Interviewer: The target is a 4Fe-4S ferredoxin-type domain-containing protein from Lachnospiraceae, possibly just one domain of it, and the binder is a 75-residue minibinder.

Target sequence: MPEKIKLDGCVNCRACEMACSLHHTGKFGYKYSSISIGLAGDGVGVCFKEPFTCDTCEGEGENNFQCVKYCYRAKDALRVFIAAQGKGISAV

Starting design: SLFMRRIARVMKKFPKEFEKETEKYENDLDASKELLMVLVEAAMAVDKVKSVKEFKRRMKRLMRKVLRILKKYHN

Structure prediction before any mutation:
């Protein structure tokens, strides 16, 4: 499990994990989520699980990341994290 | 903040009990959507409470709501 990146505002509700599982399988729970939420230092953070399974929710319509959609408290930070998987952020 | 860290620790326990109670209903899409909204409701409750004690009380109410939802979809 990769080291988690702190999400400012996140309170560990894990709705994003549930939404991601529903996207992949139509099943709720945390088993099929591409991301994992948990404690990161003195806060709460996120990582992509291994093996990498995030598909940027392409089947949900454009710009409709289900994890972000249901993230009440840390939506913008989570959006940045998801986009950074190499599709939406240039390091240059 | 110390308050938000304490909230996150309480919130950590809620998803563990949530997962335990909901595992056997994972294949019910309608139940899943209702249960997802309970998690969102839990995150929203952070803005409505003045203390960790009040937050714990709200989380207990939400867990009872979870059990009510599961009973609706059990049969």
């Amino acid at each position: 499990m990769p080291e988690k990146i702190k999400l400012d505002g996140c309170v560990n509700c894990r709705a994003c994990e549930m939404a991601c599982s529903l996207h992949h399988t139509g099943k709720f729970g945390y088993k099929y989520s591409s991301i994992s939420i948990g404690l990161a230092g003195d806060g709460v953070g996120v990582c992509f699980k291994e093996p990498f399974t995030c598909d940027t929710c392409e089947g949900e319509g454009e710009n409709n990341f289900q994890c972000v959609k249901y993230c009440y408290r840390a939506k913008d930070a989570l959006r940045v994290f998801i986009a950074a998987q190499g599709k939406g952020i240039s390091a240059v | 903040s110390l308050f938000m860290r304490r909230i996150a620790r309480v919130m950590k326990k809620f998803p563990k009990e949530f997962e335990k109670e909901t595992e056997k209903y994972e294949n019910d899409l309608d139940a899943s959507k209702e249960l997802l909204m309970v998690l969102v409701e839990a995150a929203m409750a952070v803005d409505k409470v003045k203390s960790v004690k009040e937050f714990k009380r709200r989380m207990k109410r939400l867990m009872r709501k979870v059990l009510r939802i599961l009973k609706k979809y059990h049969n």

How does the design sit?

Designer: Binder helix 1 runs along target V11 through R14 and reaches Y30. In the following loop, binder E26 makes a backbone-to-backbone hydrogen bond with target F28. Helix 2 covers target A15, M18, A19, L22 and Y70, then meets Y72 and R73. These structures, and all the outcomes we discuss, are computed rather than measured.

Interviewer: Each round mutates the parent sequence, meaning the best design so far. Binder M4, in helix 1, grazes target V11 and R73. What happens to binding with M4K?

Designer: Predicted binding stays put, so the parent keeps M4. The lysine brings a positive charge near target R73, and binder P15 gains contact with target Y30. Any repulsion seems minor at this peripheral position.

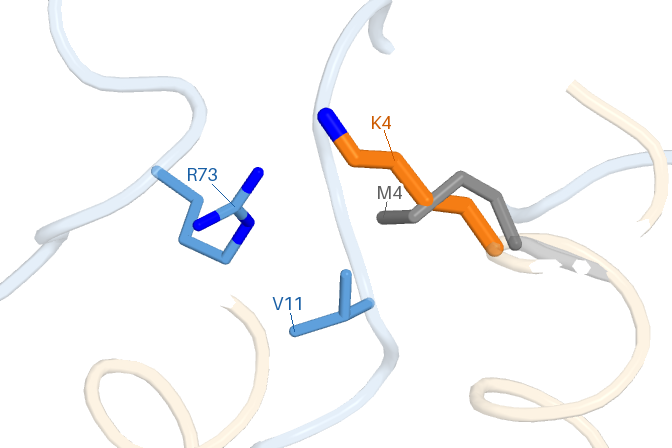
M4K beside target V11 and R73, with the old side chain gray, the new one orange and target residues blue. Here and below, any dashes link polar atoms that lie close in one sampled model; only those that persist from model to model count as bonds in the text.

Interviewer: Binder A8, also in helix 1, lightly brushes target V11, N12 and V44. Is A8P predicted to improve on the parent?

Designer: Yes, and it is carried forward. P8 rests against target V44 and makes a backbone hydrogen bond to N12. Binder I7 gains target V11 and binder P15 gains C13 and Y30, while binder R5 loses D42. Proline often disrupts helices, but here its compact nonpolar ring may seat this stretch more closely.

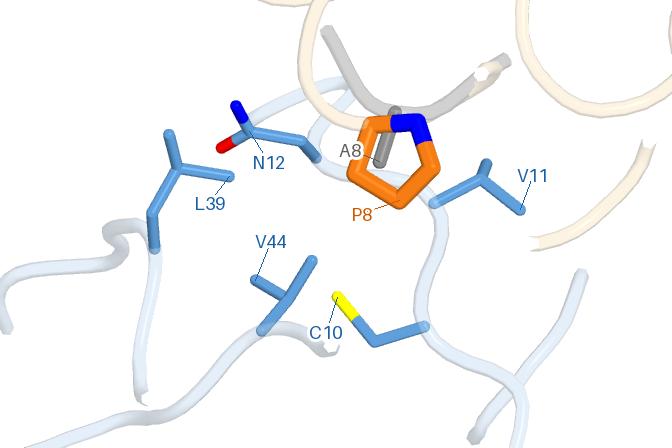
A8P with target V11, N12 and V44.

Interviewer: Binder L29, early in helix 2, skims target L22 and G26. Is L29Y better, worse or a tie?

Designer: A predicted tie, so leucine stays. The tyrosine lies against target G26, but that contact at the rim apparently adds little.

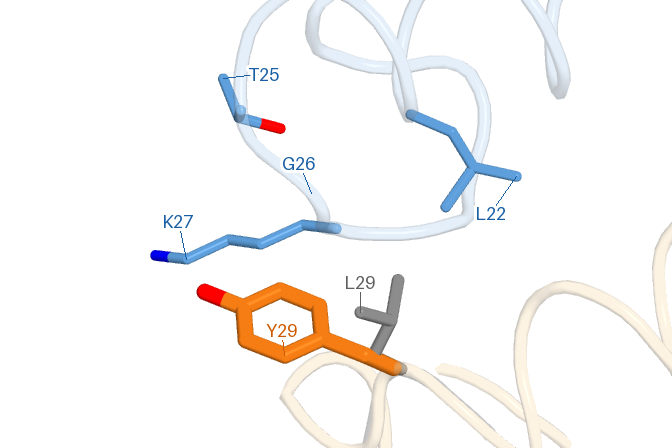
L29Y near target L22 and G26.

Interviewer: Binder A43, in helix 2, nestles against target C13, Y72 and R73. How is binding affected by A43Y?

Designer: Very negatively, in the prediction, and A43 stays. The tyrosine touches target V11 and C13 but gives up Y72 and R73. Although binder V40 gains target Y72, binder P8 loses its hold on N12 and V44, and binder M11 loses V11. The ring is probably too big for the space and displaces helix 1.

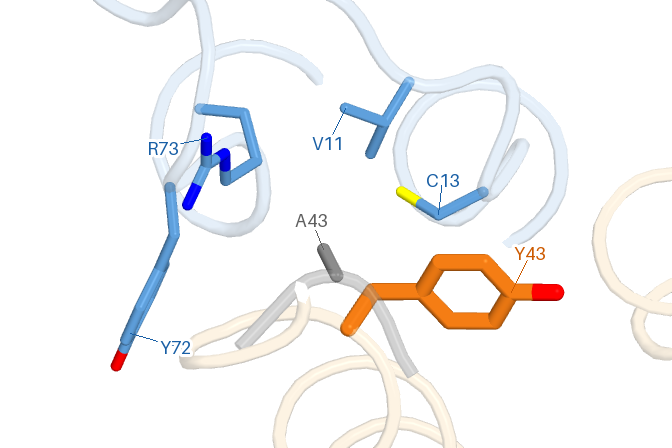
A43Y among target V11, C13, Y72 and R73.

Interviewer: Binder L39, in helix 2, lies against target A15 and M18. Does L39I weaken or strengthen the grip?

Designer: It weakens the modelled grip and is dropped. Isoleucine keeps both partners and adds target C13, while binder P15 loses C13. The contacts don't clearly explain the decline; branching next to the backbone may suit this helical site poorly.

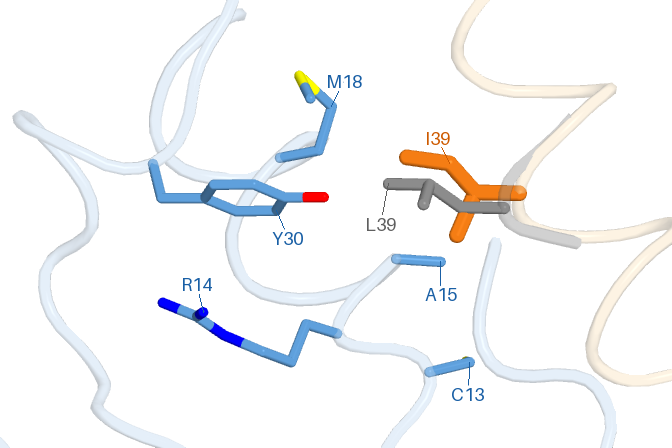
L39I with target C13, A15 and M18.

Interviewer: Binder E26, in the loop, touches target K27 and has that backbone bond to F28. Does E26R compromise binding?

Designer: No, predicted binding is intact, though no better, so E26 remains. Arginine leans on target F28 instead of K27 and preserves the hydrogen bond. A bond between backbones needs no particular side chain, which may be why reversing the charge is tolerated.

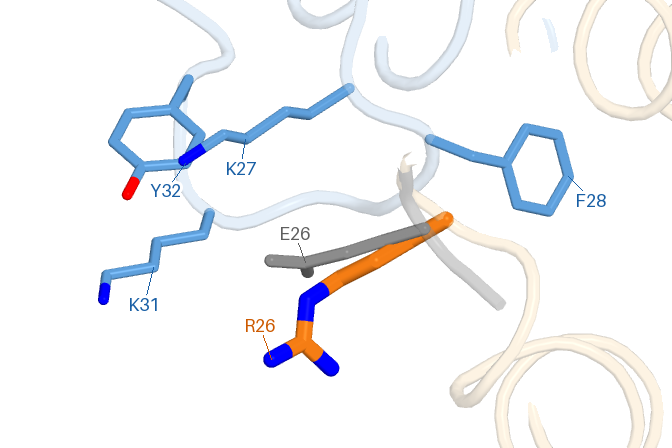
E26R beside target K27 and F28.

Interviewer: Binder K12, in helix 1, only just reaches target N12 and L39. What happens with K12S?

Designer: Computed binding holds steady, and the parent is unchanged. Serine retains only a faint touch on target N12, suggesting that the long lysine contributes little.

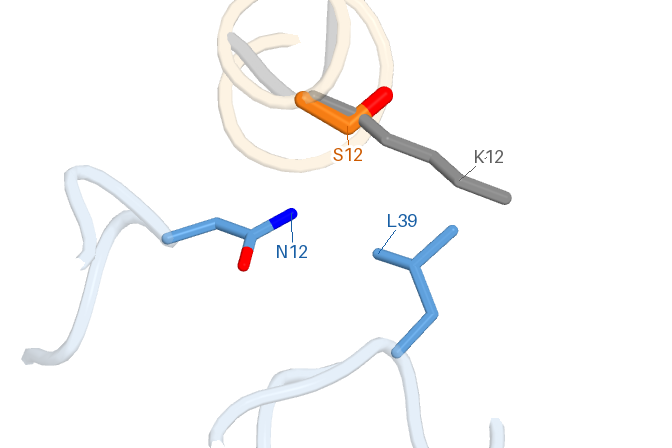
K12S near target N12 and L39.

Interviewer: Back to binder P8, with its target V44 contact and backbone bond to N12. Is P8V an improvement?

Designer: No, it is predicted to be roughly equal, so proline stays. Valine contacts target V11 and V44 without the hydrogen bond. Binder K12 gains target N12, while binder I7 loses V11 and binder P15 loses Y30. Compact nonpolar contact with target V44 may matter more than the proline ring itself.

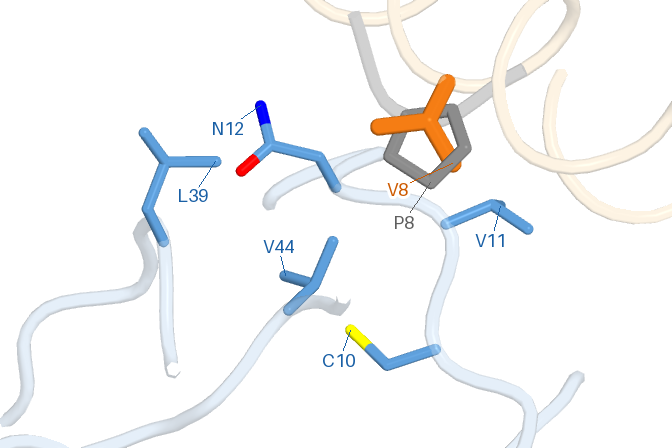
P8V with target V11, N12 and V44.

Interviewer: Binder L36, in helix 2, sits against target A15, A19 and Y70. Better, worse or a tie for L36S?

Designer: Far worse in the prediction, and it is discarded. The binder no longer settles into a reliable position, so there are no new contacts to describe. A small polar serine presumably leaves this hydrophobic patch unfilled.

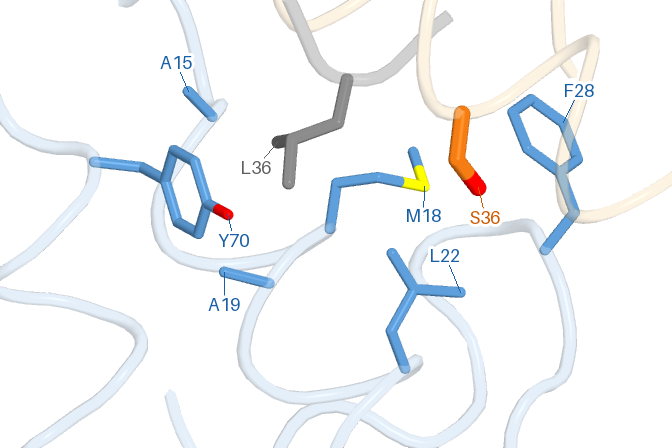
L36S with target A15, A19 and Y70.

Interviewer: Binder Y25, in the loop, has a glancing contact with target F28. How does Y25F affect binding?

Designer: It doesn't, really, as modelled, and tyrosine stays. Phenylalanine meets target F28 just as lightly, and binder P15 loses target Y30. The hydroxyl looks dispensable.

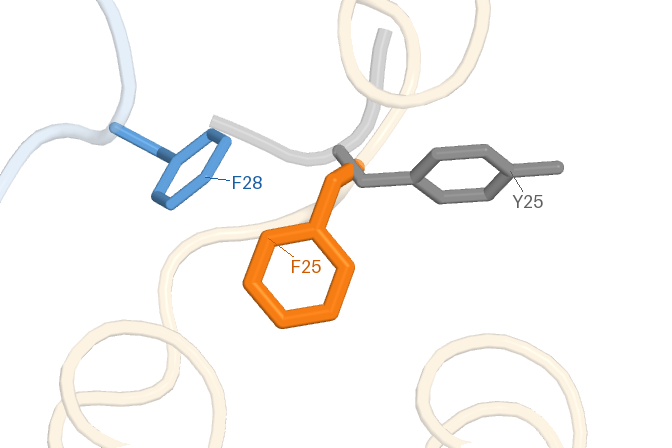
Y25F beside target F28.

Interviewer: Binder N27, also in the loop, grazes target K27. Does N27D weaken or strengthen the grip?

Designer: Neither; the predicted grip is essentially unchanged, so N27 is kept. Aspartate forms a salt bridge with target K27, but such pairs often yield little when water competes for both charges, as it may here.

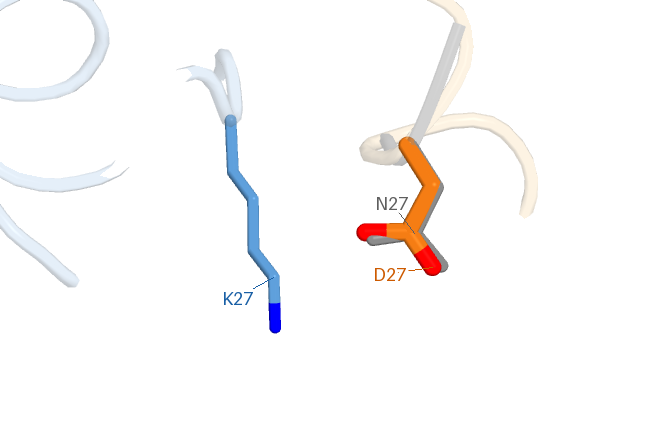
N27D beside target K27.

Interviewer: Binder M11, in helix 1, stretches across target V11, N12 and C13. Does M11V compromise binding?

Designer: Yes, predicted binding suffers, and methionine stays. Valine touches the same target residues, while binder P15 loses target Y30. A short, branched side chain probably follows this loop less closely than flexible methionine does.

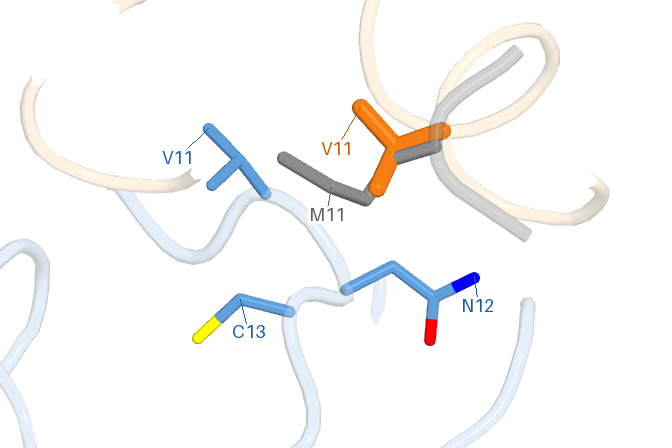
M11V against target V11, N12 and C13.

Interviewer: Suppose binder P8, against target V44 and bonded to N12, takes the mutation P8N. What happens?

Designer: Predicted binding decreases, so P8 remains. Asparagine merely brushes target V11. Binder I7 loses target V11, binder M11 loses N12, and binder P15 loses C13. Since proline and valine both reach target V44 and fare better than alanine or asparagine, modest nonpolar bulk seems to be what helps.

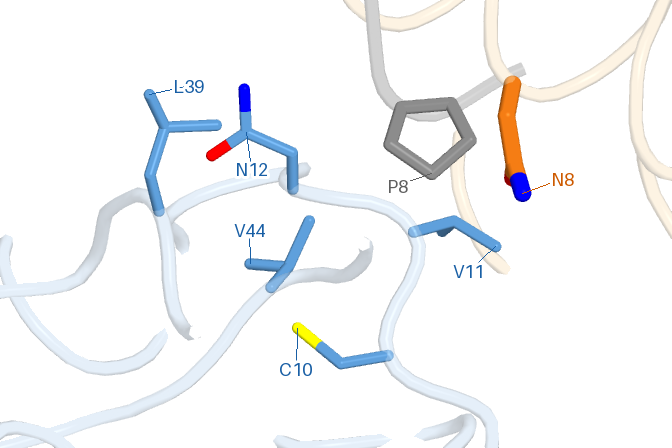
P8N with target V11, N12 and V44.

Interviewer: Binder V40, in helix 2, rests on target Y70. Is V40H expected to be an improvement?

Designer: No, a step backward, and valine stays. Histidine reaches both target Y70 and Y72, while binder P15 loses target Y30. The larger, more polar ring may fit between these surfaces less comfortably despite its extra reach.

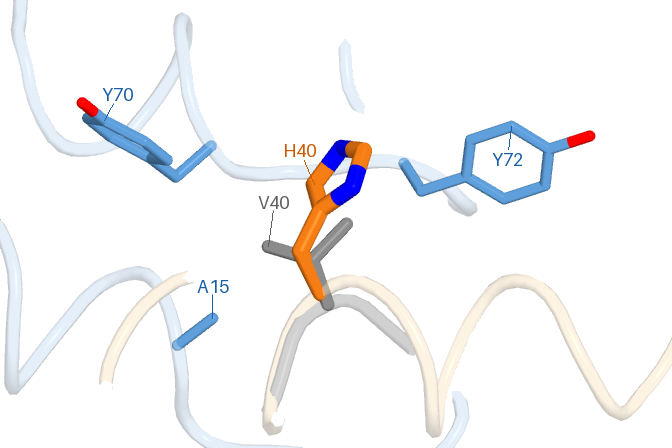
V40H beside target Y70 and Y72.

Interviewer: Binder K12 still skims target N12 and L39. Is K12H better, worse or a tie?

Designer: A computed tie, leaving lysine in place. Histidine only grazes target N12, and binder P15 loses target C13. With serine also tolerated, this position appears permissive.

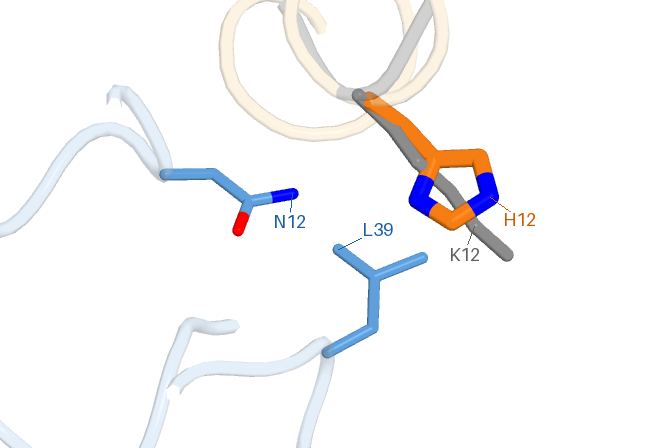
K12H near target N12 and L39.

Interviewer: Returning to binder M11, across target V11, N12 and C13, how is binding affected by M11T?

Designer: Negatively, by prediction, so the parent keeps M11. Threonine touches target V11 and N12 and hydrogen-bonds to the V11 backbone, but both it and binder P15 lose target C13. As with valine, a short branched residue seems unable to replace methionine's reach, even with a new hydrogen bond.

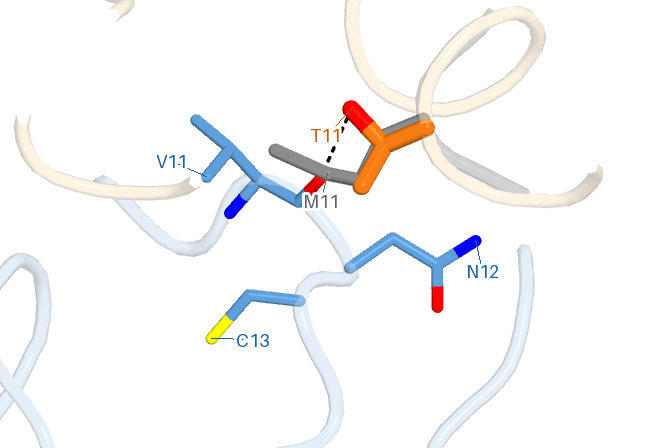
M11T against target V11, N12 and C13.

Interviewer: Binder L36 covers target A15, A19 and Y70. Does L36F weaken or strengthen the grip?

Designer: It weakens the predicted grip, and leucine stays. Phenylalanine adds target M18 and L22, and binder V40 gains Y72. However, binder P15 loses target C13 and Y30, and binder S32 loses L22. The ring may shift the binder. Alongside serine, this suggests that the site needs a hydrophobic residue of the right size.

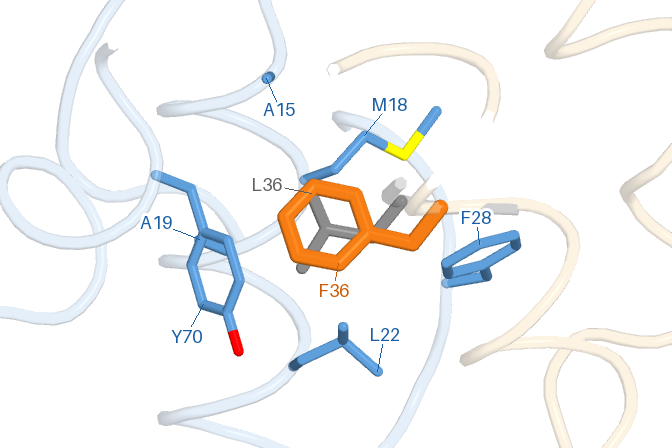
L36F among target A15, M18, A19, L22 and Y70.

Interviewer: Binder L39 lies on target A15 and M18. Does L39F compromise binding?

Designer: No, modelled binding is about the same, so L39 remains. Phenylalanine keeps both contacts and reaches target F28, while binder P15 loses target C13. Leucine and phenylalanine both branch farther from the backbone than isoleucine, so shape may matter more here than size.

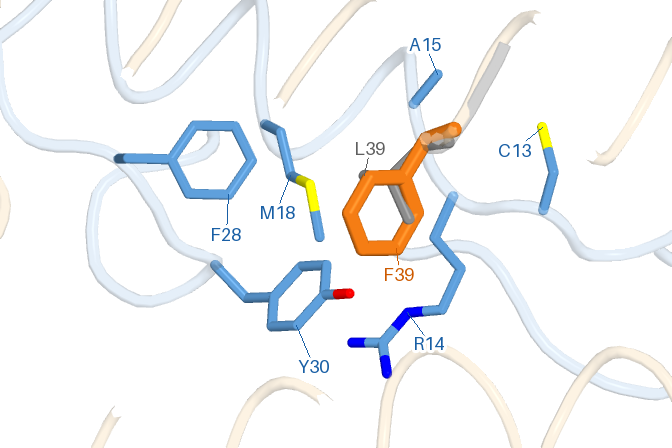
L39F with target A15, M18 and F28.

Interviewer: Binder P15, in helix 1, meets target C13, R14 and Y30. What happens with P15T?

Designer: Predicted binding increases, and the mutation is carried forward. Threonine keeps target C13 and R14 but not Y30, so its own contacts don't explain the gain. Replacing a mid-helix proline restores a backbone NH, which may let the helix sit more naturally.

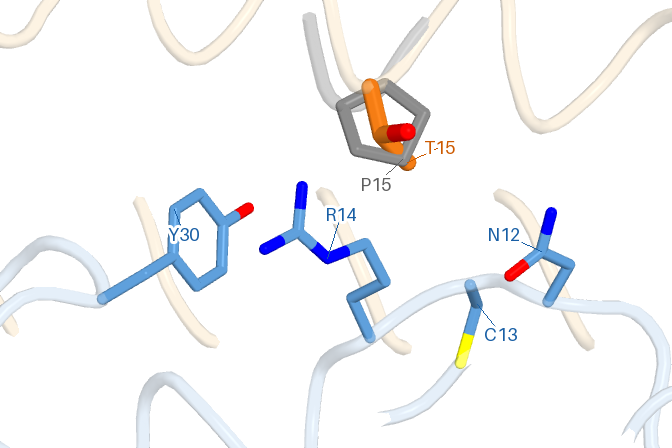
P15T with target C13, R14 and Y30.

Interviewer: Which design comes out best overall?

Designer: The one carrying A8P and P15T, which is predicted to bind far better than the start, with a confidently modelled interface.

Final design: SLFMRRIPRVMKKFTKEFEKETEKYENDLDASKELLMVLVEAAMAVDKVKSVKEFKRRMKRLMRKVLRILKKYHN

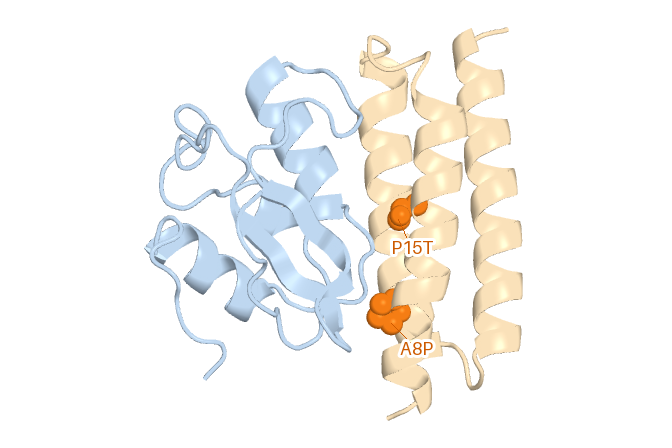
The whole final complex, with the target pale blue, the binder pale orange and side chains that differ from the start as orange spheres.

Interviewer: So what does this target want from a binder?

Designer: The predictions favor closely fitted nonpolar contacts from both helices. On binder helix 2, that means leucine at 36 against target A15, A19 and Y70, leucine or phenylalanine at 39 over A15 and M18, valine at 40 on Y70, and little alanine at 43 beside C13. On helix 1, they favor proline or valine at 8 against target V44, methionine at 11 along V11 through C13, and threonine over proline at 15.

The final model also has salt bridges from binder R5, E19 and D47 to target D42, R14 and R73 respectively, though no round tests them. Binder positions 4, 12, 25, 26, 27 and 29 tolerate the mutations tried without gaining from them.

The predictions argue most strongly against a bulky ring at binder position 43 or a small polar residue at 36. They also disfavor phenylalanine at 36, isoleucine at 39, histidine at 40, asparagine at 8 and short branched side chains at 11.